# Design review: a nanobody against a bacterial DUF309 domain-containing protein

The target is a DUF309 domain-containing protein from Bacteria, and the binder is a nanobody. Residues are numbered sequentially along each chain.

Target sequence: MSDIERFIQAVQNEEFAPAHEMLEHDWLEYKKTYRANDDQTAYKKAKALQGLINGTTALALYKKGKIQSYEKVWSTFLKYEHYLNEITLPQHNYFLQAQKLLHIKNKNITS

Starting nanobody: QVQLQESGGGLVQAGGSLRLSCAASGRTLSLNYMGWFRQAPGKEREFVTAIKLDDGSTNYADSVKGRFTISRDNAKNTAYLQMNSLKPEDTAVYYCAGQQIDVELDRDTVNYWGQGTQVTVSS

The predicted pose of the binder on its target:
Amino acid sequence: MSDIERFIQAVQNEEFAPAHEMLEHDWLEYKKTYRANDDQTAYKKAKALQGLINGTTALALYKKGKIQSYEKVWSTFLKYEHYLNEITLPQHNYFLQAQKLLHIKNKNITS
Amino acid sequence: QVQLQESGGGLVQAGGSLRLSCAASGRTLSLNYMGWFRQAPGKEREFVTAIKLDDGSTNYADSVKGRFTISRDNAKNTAYLQMNSLKPEDTAVYYCAGQQIDVELDRDTVNYWGQGTQVTVSS
């Protein structure tokens, strides 16, 4: 099972706090590439992954009753999610599924 | 996977200065912010200052503006807190904080804390 599939499974099970760990390796590799080469595609890929990490972090905060922190962090997922439309990742359709799943979980948990 | 170690605390008279250091080790590229919080006896841990590691931008609590300066040495993975014009109300344990998400540094979103270093300002 790939890292993005493990992320989706964690978010489905509402294991929001640990879910970010599934994306950390690729996230850091894209950050390294951007910093080393000023690679704008790697920058966008790093921000896309940062958005998903922030999305699950926000939902973890909401479940802990940290509503103001949730709002700040969720807004960064919203700010970065558009990068998924500007780049292509390996197994890209799963990243789009993860984006949609975070929105579904957010609606169900916060309504 | 990030360890933070503070140093530089101690006893100083009012009006004096101290410089704190926080050395980060491990997967330090995961950090977007480093900063400092402090906790006086019987009080909650409160924000002091933060630095965003990618662009060097800083933020300060109103109570320390103009007296405290945060800086970083990215090559050493170290943040510094220069504390000038110290007052007795600055007495606290100072905690280094590291945060992976790129929102303003907040107690609730800190991923890693140091062990703390005592700063005592005598009148």

Nothing here was measured: structures are computed models, and each effect comes from comparing how a structure prediction model rated the interfaces.

## Round 1: Asp54Lys/Asp102Asn

Here Asp54Lys in CDR2 and Asp102Asn in CDR3 were examined together. Binding to the target was predicted to be greatly diminished by them, so the starting design remained the incumbent. Asp54 had only grazed the target's Arg35. Asp102 had done much more, with a salt bridge to the target's Lys47, contact with Gln50 and Tyr80, and hydrogen bonds to Asn54 and Tyr80. The double variant could not be placed with confidence, so its new contacts are unknown. Losing negative charge near Lys47 and Arg35 may have hurt, but the two substitutions cannot be separated.

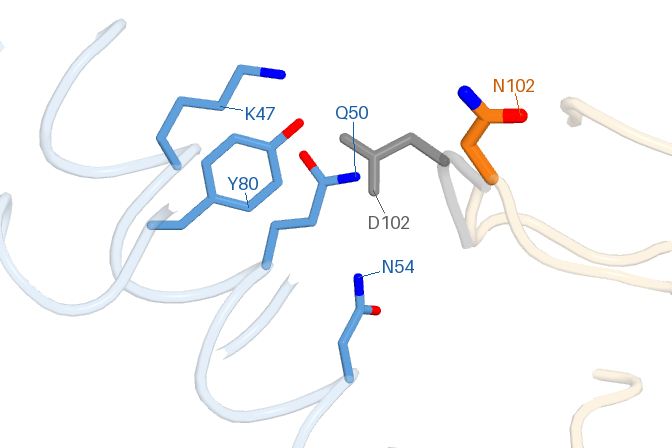
Asp102Asn, with the old side chain in gray, the new one in orange and the target's Lys47, Gln50, Asn54 and Tyr80 in blue. Throughout, dashed lines are the polar contacts of just the one model drawn; the text goes by what most predictions agree on, which may be fewer bonds.

## Round 2: Asp102Tyr

This round made a single substitution in CDR3, Asp102Tyr. As far as binding the target goes, it was predicted to be strongly detrimental, and the incumbent stayed. Tyr102 still rested against the target's Gln50 and Tyr80, and its backbone hydrogen-bonded to Asn54 and Thr76. The salt bridge to Lys47 was gone, and the neighboring Ile101 lost its contact with Asn54. An aromatic ring brings surface but no negative charge, which is the likeliest reason it could not replace Asp beside a lysine.

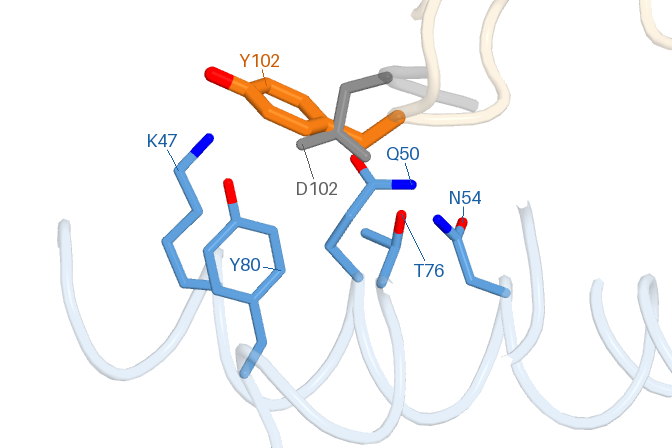
Asp102Tyr, with the target's Lys47, Gln50, Asn54, Thr76 and Tyr80.

## Round 3: Ser30Tyr/Asn32His/Val103Met

Two CDR1 substitutions, Ser30Tyr and Asn32His, were joined by Val103Met in CDR3. Their combined effect on binding was predicted to be severely detrimental, and the incumbent was kept. Before the change, Ser30 sat against the target's Trp27 and Leu28, Asn32 hydrogen-bonded to Lys31 and Gln50, and Val103 touched Val73 and Thr76. No reliable placement emerged for the variant. All three new side chains are larger than the old ones, so crowding is possible, but the contacts cannot confirm it or single out a culprit.

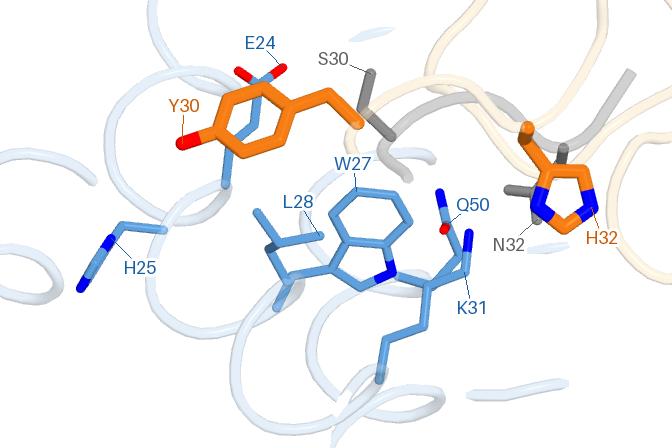
Ser30Tyr and Asn32His, with the target's Glu24, His25, Trp27, Leu28, Lys31 and Gln50.

## Round 4: Arg27Leu/Leu29Met/Gln100Gly

The variant carried Arg27Leu and Leu29Met in CDR1 and Gln100Gly in CDR3. It was expected to show far weaker binding than the incumbent, which therefore stood. Arg27 had formed a salt bridge with the target's Glu24, and Gln100 had hydrogen-bonded to the same residue. Leu27 and Gly100 offered only glancing contacts in their place. Met29 kept the backbone hydrogen bond to Lys31 and most of Leu29's packing, though it lost Leu28. Leaving Glu24 without a polar or charged partner is a plausible cause, shared between two of the three substitutions.

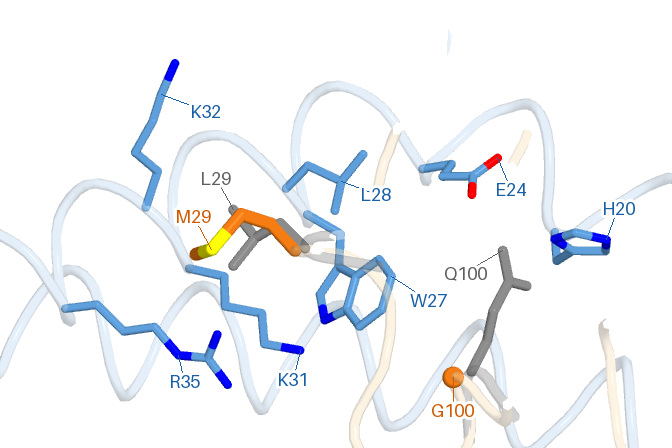
Leu29Met and Gln100Gly, with the target's His20, Glu24, Trp27, Leu28, Lys31, Lys32 and Arg35.

## Round 5: Ser30Gln/Glu104Lys

Here Ser30Gln in CDR1 and Glu104Lys in CDR3 were examined. Binding was predicted to be diminished by the pair, though less drastically than in the earlier rounds, and the incumbent stayed. Gln30 touched the target's Trp27 and Leu28 just as Ser30 had. Position 104 sat at the fringe, brushing the target's Lys72 before and after. Elsewhere, Arg27 lost its salt bridge with Glu24, while Gln100 gained contact with Trp27. Turning an acid into a base near Lys72 puts two positive charges close together, which may have contributed.

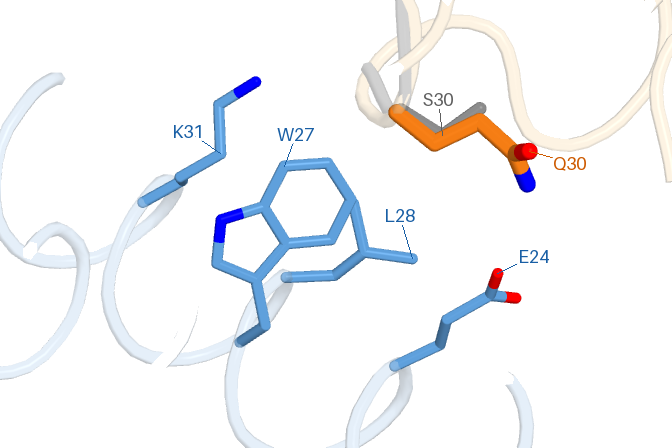
Ser30Gln, with the target's Glu24, Trp27, Leu28 and Lys31.

## Round 6: Ser30Asp

Ser30Asp, in CDR1, was tried alone. For binding the target it was predicted to be strongly detrimental, and the incumbent was retained. Asp30 kept its contact with the target's Leu28 but lost the one with Trp27, and it came near Glu24. Two negative charges facing each other probably repel, a simple reading that fits the size of the drop. Asp106 gained a salt bridge with Lys72, but Ile101 lost Thr57 and Asp102 lost its hydrogen bond to Asn54.

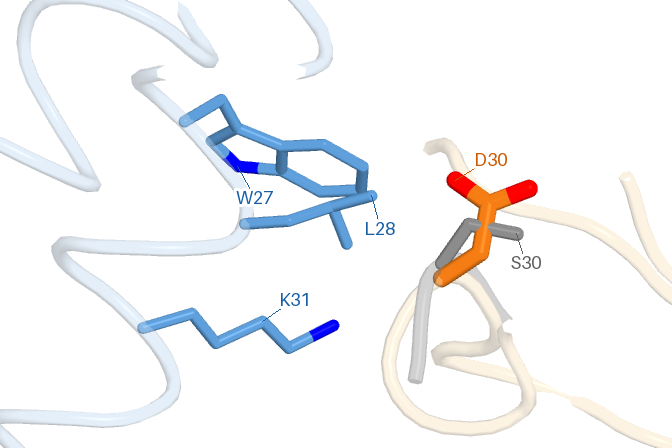
Ser30Asp, with the target's Trp27, Leu28 and Lys31.

## Round 7: Ile101Ser

The single substitution was Ile101Ser, in CDR3. Its effect on binding was predicted to be severely detrimental, leaving the incumbent in place. Ile101 had lain against the target's Asn54, Thr57 and Val73; Ser101 merely brushed Gln50 and Asn54. The neighboring Asp102 also lost its packing on Gln50 and its hydrogen bond to Asn54. Serine is small and polar, so it probably cannot supply the greasy contact that isoleucine made with Val73.

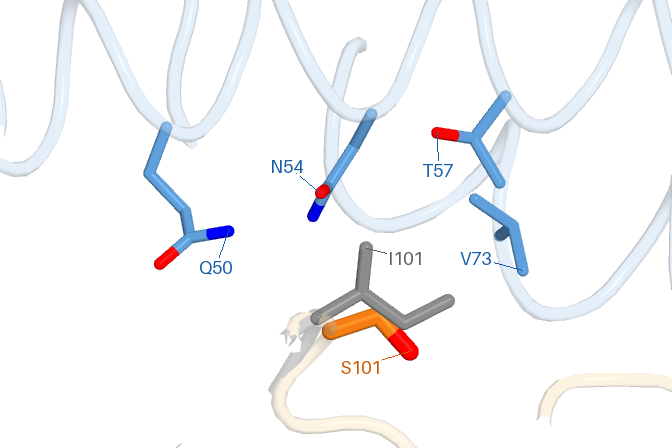
Ile101Ser, with the target's Gln50, Asn54, Thr57 and Val73.

## Round 8: Ser30Asn/Ile101Leu

This variant combined Ser30Asn in CDR1 with Ile101Leu in CDR3. It was expected to show far weaker binding than the incumbent, which was kept. Leu101 held all three of isoleucine's contacts, with the target's Asn54, Thr57 and Val73. Asn30 kept Leu28 but gave up Trp27, and Arg27 lost its salt bridge with Glu24. Gln100 and Val103 gained contacts with Trp27 and Lys72. These modest changes do not explain so large a drop, and neither substitution can be blamed alone.

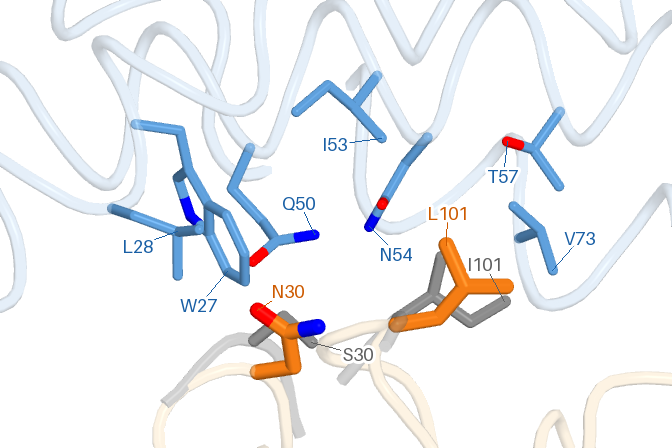
Ile101Leu and Ser30Asn, with the target's Trp27, Leu28, Gln50, Ile53, Asn54, Thr57 and Val73.

## Round 9: Ser30Lys/Asp102Trp/Asp108Glu

Here Ser30Lys in CDR1 was examined with Asp102Trp and Asp108Glu in CDR3. Binding was predicted to be greatly diminished, and the incumbent held. Lys30 looked good locally, adding a salt bridge with the target's Glu24 while keeping Trp27 and Leu28, although Arg27 lost its own bridge to Glu24. Trp102 rested against Lys47, Gln50 and Tyr80 without any salt bridge or hydrogen bond. Glu108 lost Asp108's salt bridge with Lys66 and only skimmed Ser69. The loss of charge pairing in CDR3 probably outweighed the gain at position 30.

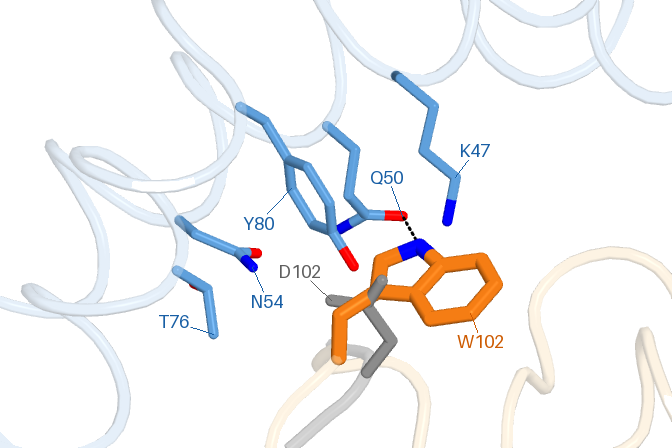
Asp102Trp, with the target's Lys47, Gln50, Asn54, Thr76 and Tyr80.

## Round 10: Ser30Tyr/Asp102Asn/Asp106Glu

Ser30Tyr in CDR1 was combined with Asp102Asn and Asp106Glu in CDR3. The trio was predicted to be strongly detrimental to binding, so the incumbent did not change. In the incumbent, Ser30 touched the target's Trp27 and Leu28, Asp102 paired with Lys47, and Asp106 hydrogen-bonded to Ser69. The variant's placement was too uncertain to read. Asn102 cannot supply the negative charge that Lys47 had faced, but the other two substitutions may be equally at fault.

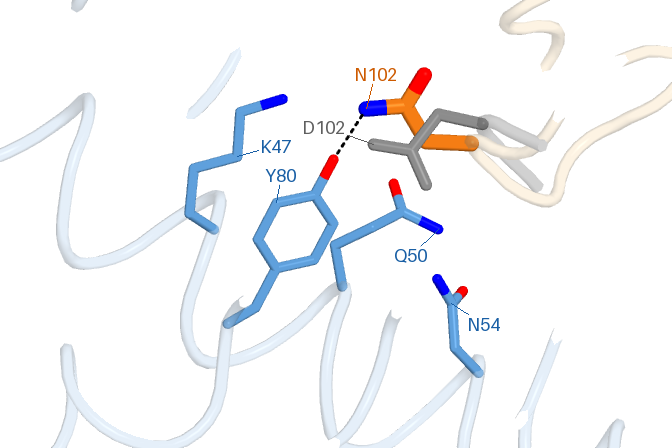
Asp102Asn, with the target's Lys47, Gln50, Asn54 and Tyr80.

## Round 11: Gln100Lys/Asp102Tyr/Asp108Gly

All three substitutions fell in CDR3: Gln100Lys, Asp102Tyr and Asp108Gly. Their effect on binding was predicted to be severely detrimental, and the incumbent remained. Lys100 formed a salt bridge with the target's Glu24, where Gln100 had made a hydrogen bond. Tyr102 lay against Lys47, Gln50 and Tyr80 but lost the ionic pairing, while Gly108 gave up the salt bridge with Lys66. Asp54 did pick up a salt bridge with Lys47. Since Asp102Tyr had failed alone, it probably accounts for much of the loss here.

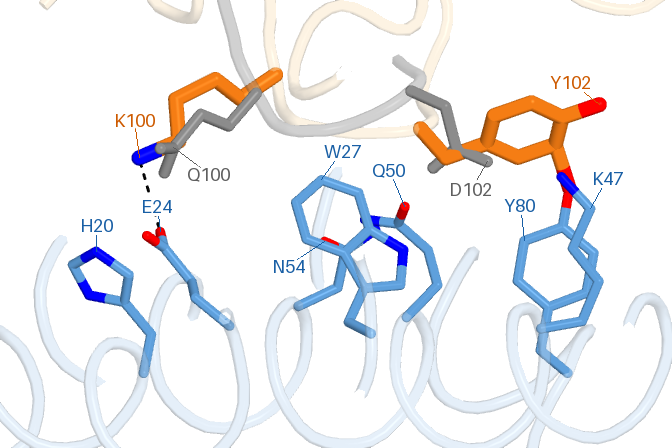
Asp102Tyr and Gln100Lys, with the target's His20, Glu24, Trp27, Lys47, Gln50, Asn54 and Tyr80.

## Round 12: Leu29Gly/Asp102Gly

The variant placed glycine at position 29 in CDR1 and position 102 in CDR3. It was expected to show far weaker binding than the incumbent, which stood. Leu29 had covered the target's Leu28, Lys31, Lys32 and Arg35, and Asp102 had paired with Lys47. The model gave no trustworthy placement for the variant. Glycine has no side chain to provide either the packing or the charge, a likely reason for the loss, though the shares are unknown.

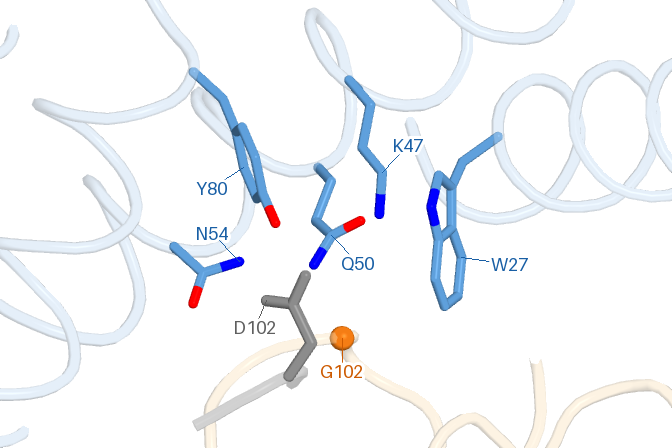
Asp102Gly, with the target's Trp27, Lys47, Gln50, Asn54 and Tyr80.

## Round 13: Asn32Ile

Here Asn32Ile, in CDR1, was examined alone. Binding was predicted to be enhanced by it, and the variant became the new incumbent. Asn32 had hydrogen-bonded to the target's Lys31 and Gln50; Ile32 only lightly touched both. Arg27 lost its salt bridge with Glu24, Ile101 lost Asn54 and Asp102 lost its packing on Gln50, while Val103 gained Lys72. The contacts alone would not have forecast a gain. A nonpolar side chain may simply suit this spot better than a polar one.

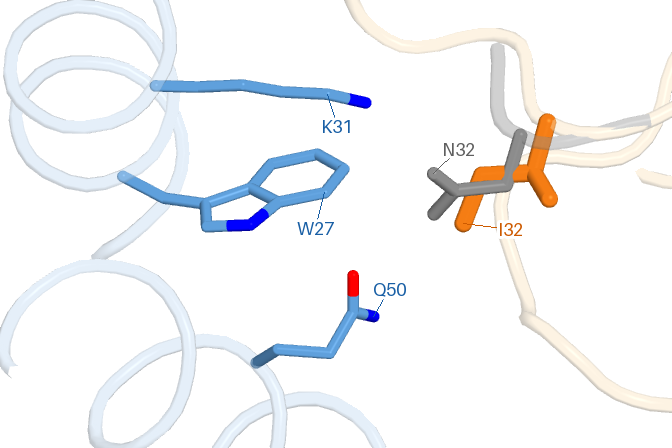
Asn32Ile, with the target's Trp27, Lys31 and Gln50.

## Round 14: Leu53Val

Leu53Val, in CDR2, was made on the Ile32 design. As far as binding the target goes, it was predicted to be neutral, and the incumbent was kept without it. Neither Leu53 nor Val53 made steady contact with the target, which fits the result: one nonpolar side chain replaced another away from the interface. Asp102's hydrogen bond to Asn54 was lost, with no clear cost.

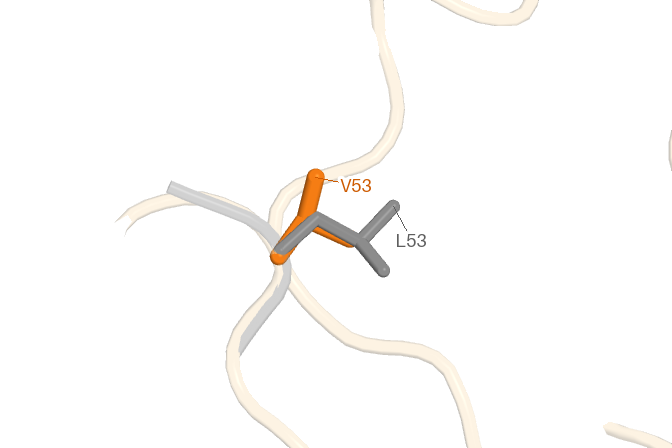
Leu53Val, with no target residue close enough to be drawn.

## Round 15: Leu53Val/Gln100Lys

Leu53Val returned, now with Gln100Lys in CDR3. The effect on binding was predicted to be favorable, and both substitutions were carried forward in a new incumbent. Position 53 still made no steady contact. Lys100 replaced glutamine's hydrogen bond to the target's Glu24 with a salt bridge and added a hydrogen bond to His20. Because Leu53Val had been neutral alone, the gain most likely comes from Lys100, whose positive charge suits Glu24.

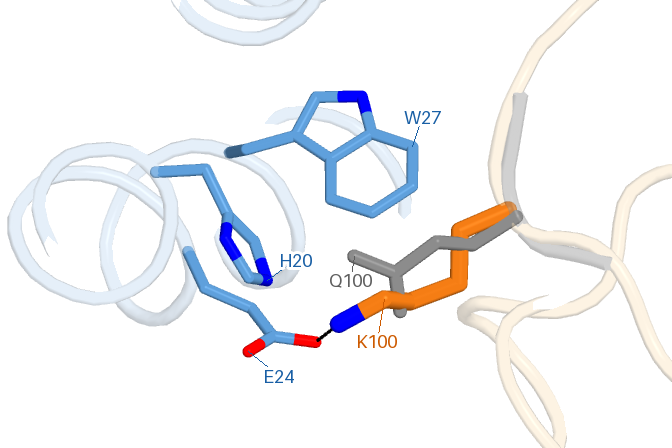
Gln100Lys, with the target's His20, Glu24 and Trp27.

## Round 16: Leu29Arg/Ile32Thr/Asp108Ile

This variant joined Leu29Arg and Ile32Thr in CDR1 to Asp108Ile in CDR3. It was expected to show weaker binding than the incumbent, which stayed. Arg29 kept the backbone hydrogen bond to the target's Lys31, but its side chain met only Lys32, another positive charge. Thr32 made slight contacts, much as Ile32 had. Ile108 still touched Lys66 but lost the salt bridge and the hydrogen bond to Ser69. Arginine in a lysine-rich patch is a likely liability, though it was not tested alone.

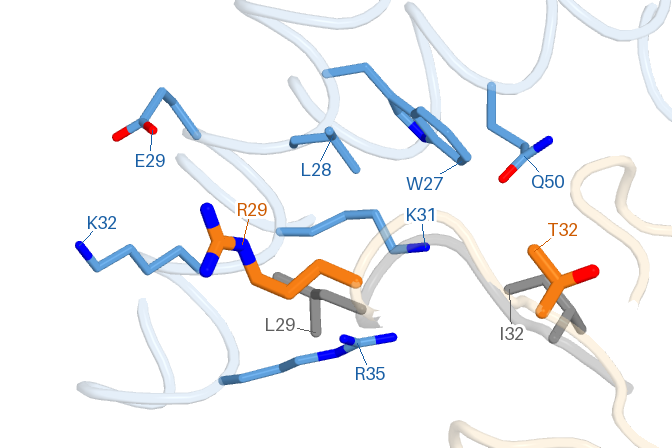
Leu29Arg and Ile32Thr, with the target's Trp27, Leu28, Glu29, Lys31, Lys32, Arg35 and Gln50.

## Round 17: Lys100Ser/Asp102Ser/Thr109Met

Three CDR3 substitutions were combined: Lys100Ser, Asp102Ser and Thr109Met. Binding was predicted to be greatly diminished by them, and the incumbent was unchanged. Ser100 lost the contacts with the target's His20 and Glu24. Ser102 hydrogen-bonded to Gln50 and Asn54 but no longer paired with Lys47. Met109 gained firm contact with Leu61, Ser69 and Val73. That added surface probably could not make up for two lost salt bridges.

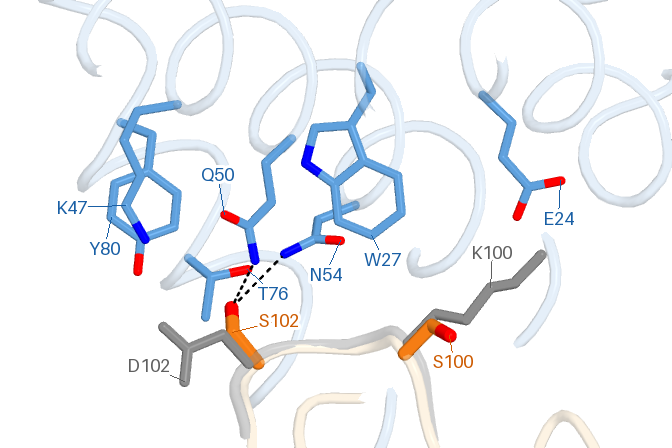
Asp102Ser and Lys100Ser, with the target's Glu24, Trp27, Lys47, Gln50, Asn54 and Thr76, and Tyr80.

## Round 18: Leu31Ile/Arg107Ile/Thr109Ala

Leu31Ile in CDR1 was tried with Arg107Ile and Thr109Ala in CDR3. Together they were predicted to be beneficial for binding, and all three entered the new incumbent. Position 31 only skimmed the target's Lys31 before and after, and position 107 made no steady contact either way. Ala109 lost threonine's faint touches on Leu61, Ser69 and Val73. Elsewhere, Ile32 settled against Trp27, and Asp102 regained Gln50 and a backbone hydrogen bond to Asn54. The direct contacts do not explain the gain, and no single substitution can claim it.

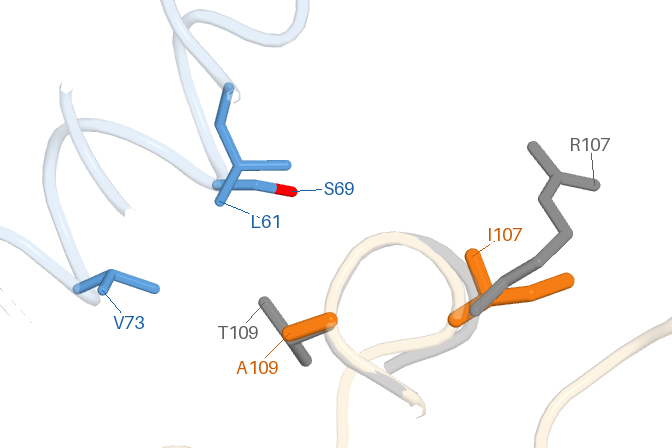
Thr109Ala and Arg107Ile, with the target's Leu61, Ser69 and Val73.

## Round 19: Asp108Asn

The substitution was Asp108Asn, in CDR3. Its effect on binding was predicted to be neutral, so the incumbent was kept with Asp108. Asn108 lost the salt bridge with the target's Lys66 but still touched that residue and kept the hydrogen bond to Ser69. Those remaining polar contacts may be enough here, making the charge itself less important than it looked.

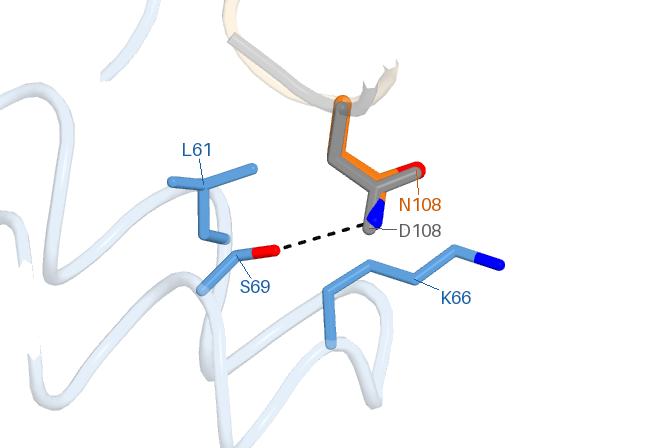
Asp108Asn, with the target's Leu61, Lys66 and Ser69.

## The final design

The best design overall was the incumbent from round 18, predicted to bind far better than the start. It carries Leu31Ile, Asn32Ile, Leu53Val, Gln100Lys, Arg107Ile and Thr109Ala.

Final nanobody: QVQLQESGGGLVQAGGSLRLSCAASGRTLSIIYMGWFRQAPGKEREFVTAIKVDDGSTNYADSVKGRFTISRDNAKNTAYLQMNSLKPEDTAVYYCAGQKIDVELDIDAVNYWGQGTQVTVSS

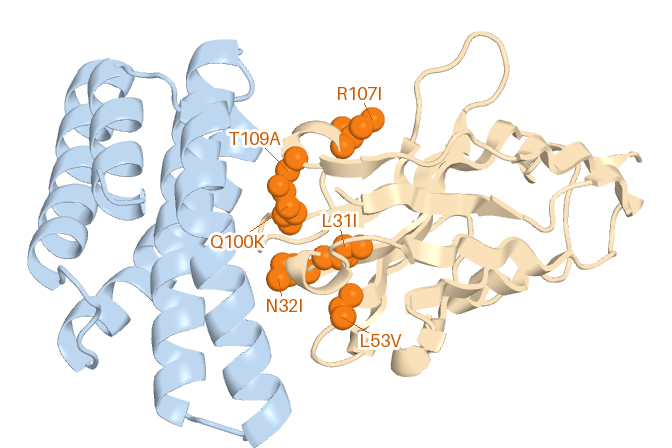
The whole final complex, with the target in pale blue, the binder in pale orange and the side chains that differ from the start as orange spheres.

## What this target wants from a binder

The predictions favor a charge-matched CDR3 beside a mostly nonpolar CDR1. Position 102 is the clearest case: Asp faces the target's Lys47, and every replacement lost badly, including Tyr on its own. Position 100 favors Lys, which reaches Glu24 and His20. Position 101 needs a nonpolar side chain against Thr57 and Val73; Ser failed alone, while Leu failed only in company and remains unsettled.

In CDR1, Ile is favored at 32, near Trp27 and Gln50. Leu29 is best kept over Leu28, Lys31, Lys32 and Arg35, although its replacements were never tested alone. Ser30 is also best kept: Asp failed alone near Glu24, and the larger side chains lost only in combinations. At 108, Asp and Asn look interchangeable, while Glu, Gly and Ile appeared only in losing combinations.

Above all, the predictions advise against removing the acid at 102, placing an acid near Glu24, or swapping Ile101 for a small polar residue. Adding positive charge near the target's lysines also looks unwise, with less certainty. Extra contact surface did not reliably make up for lost charge pairing.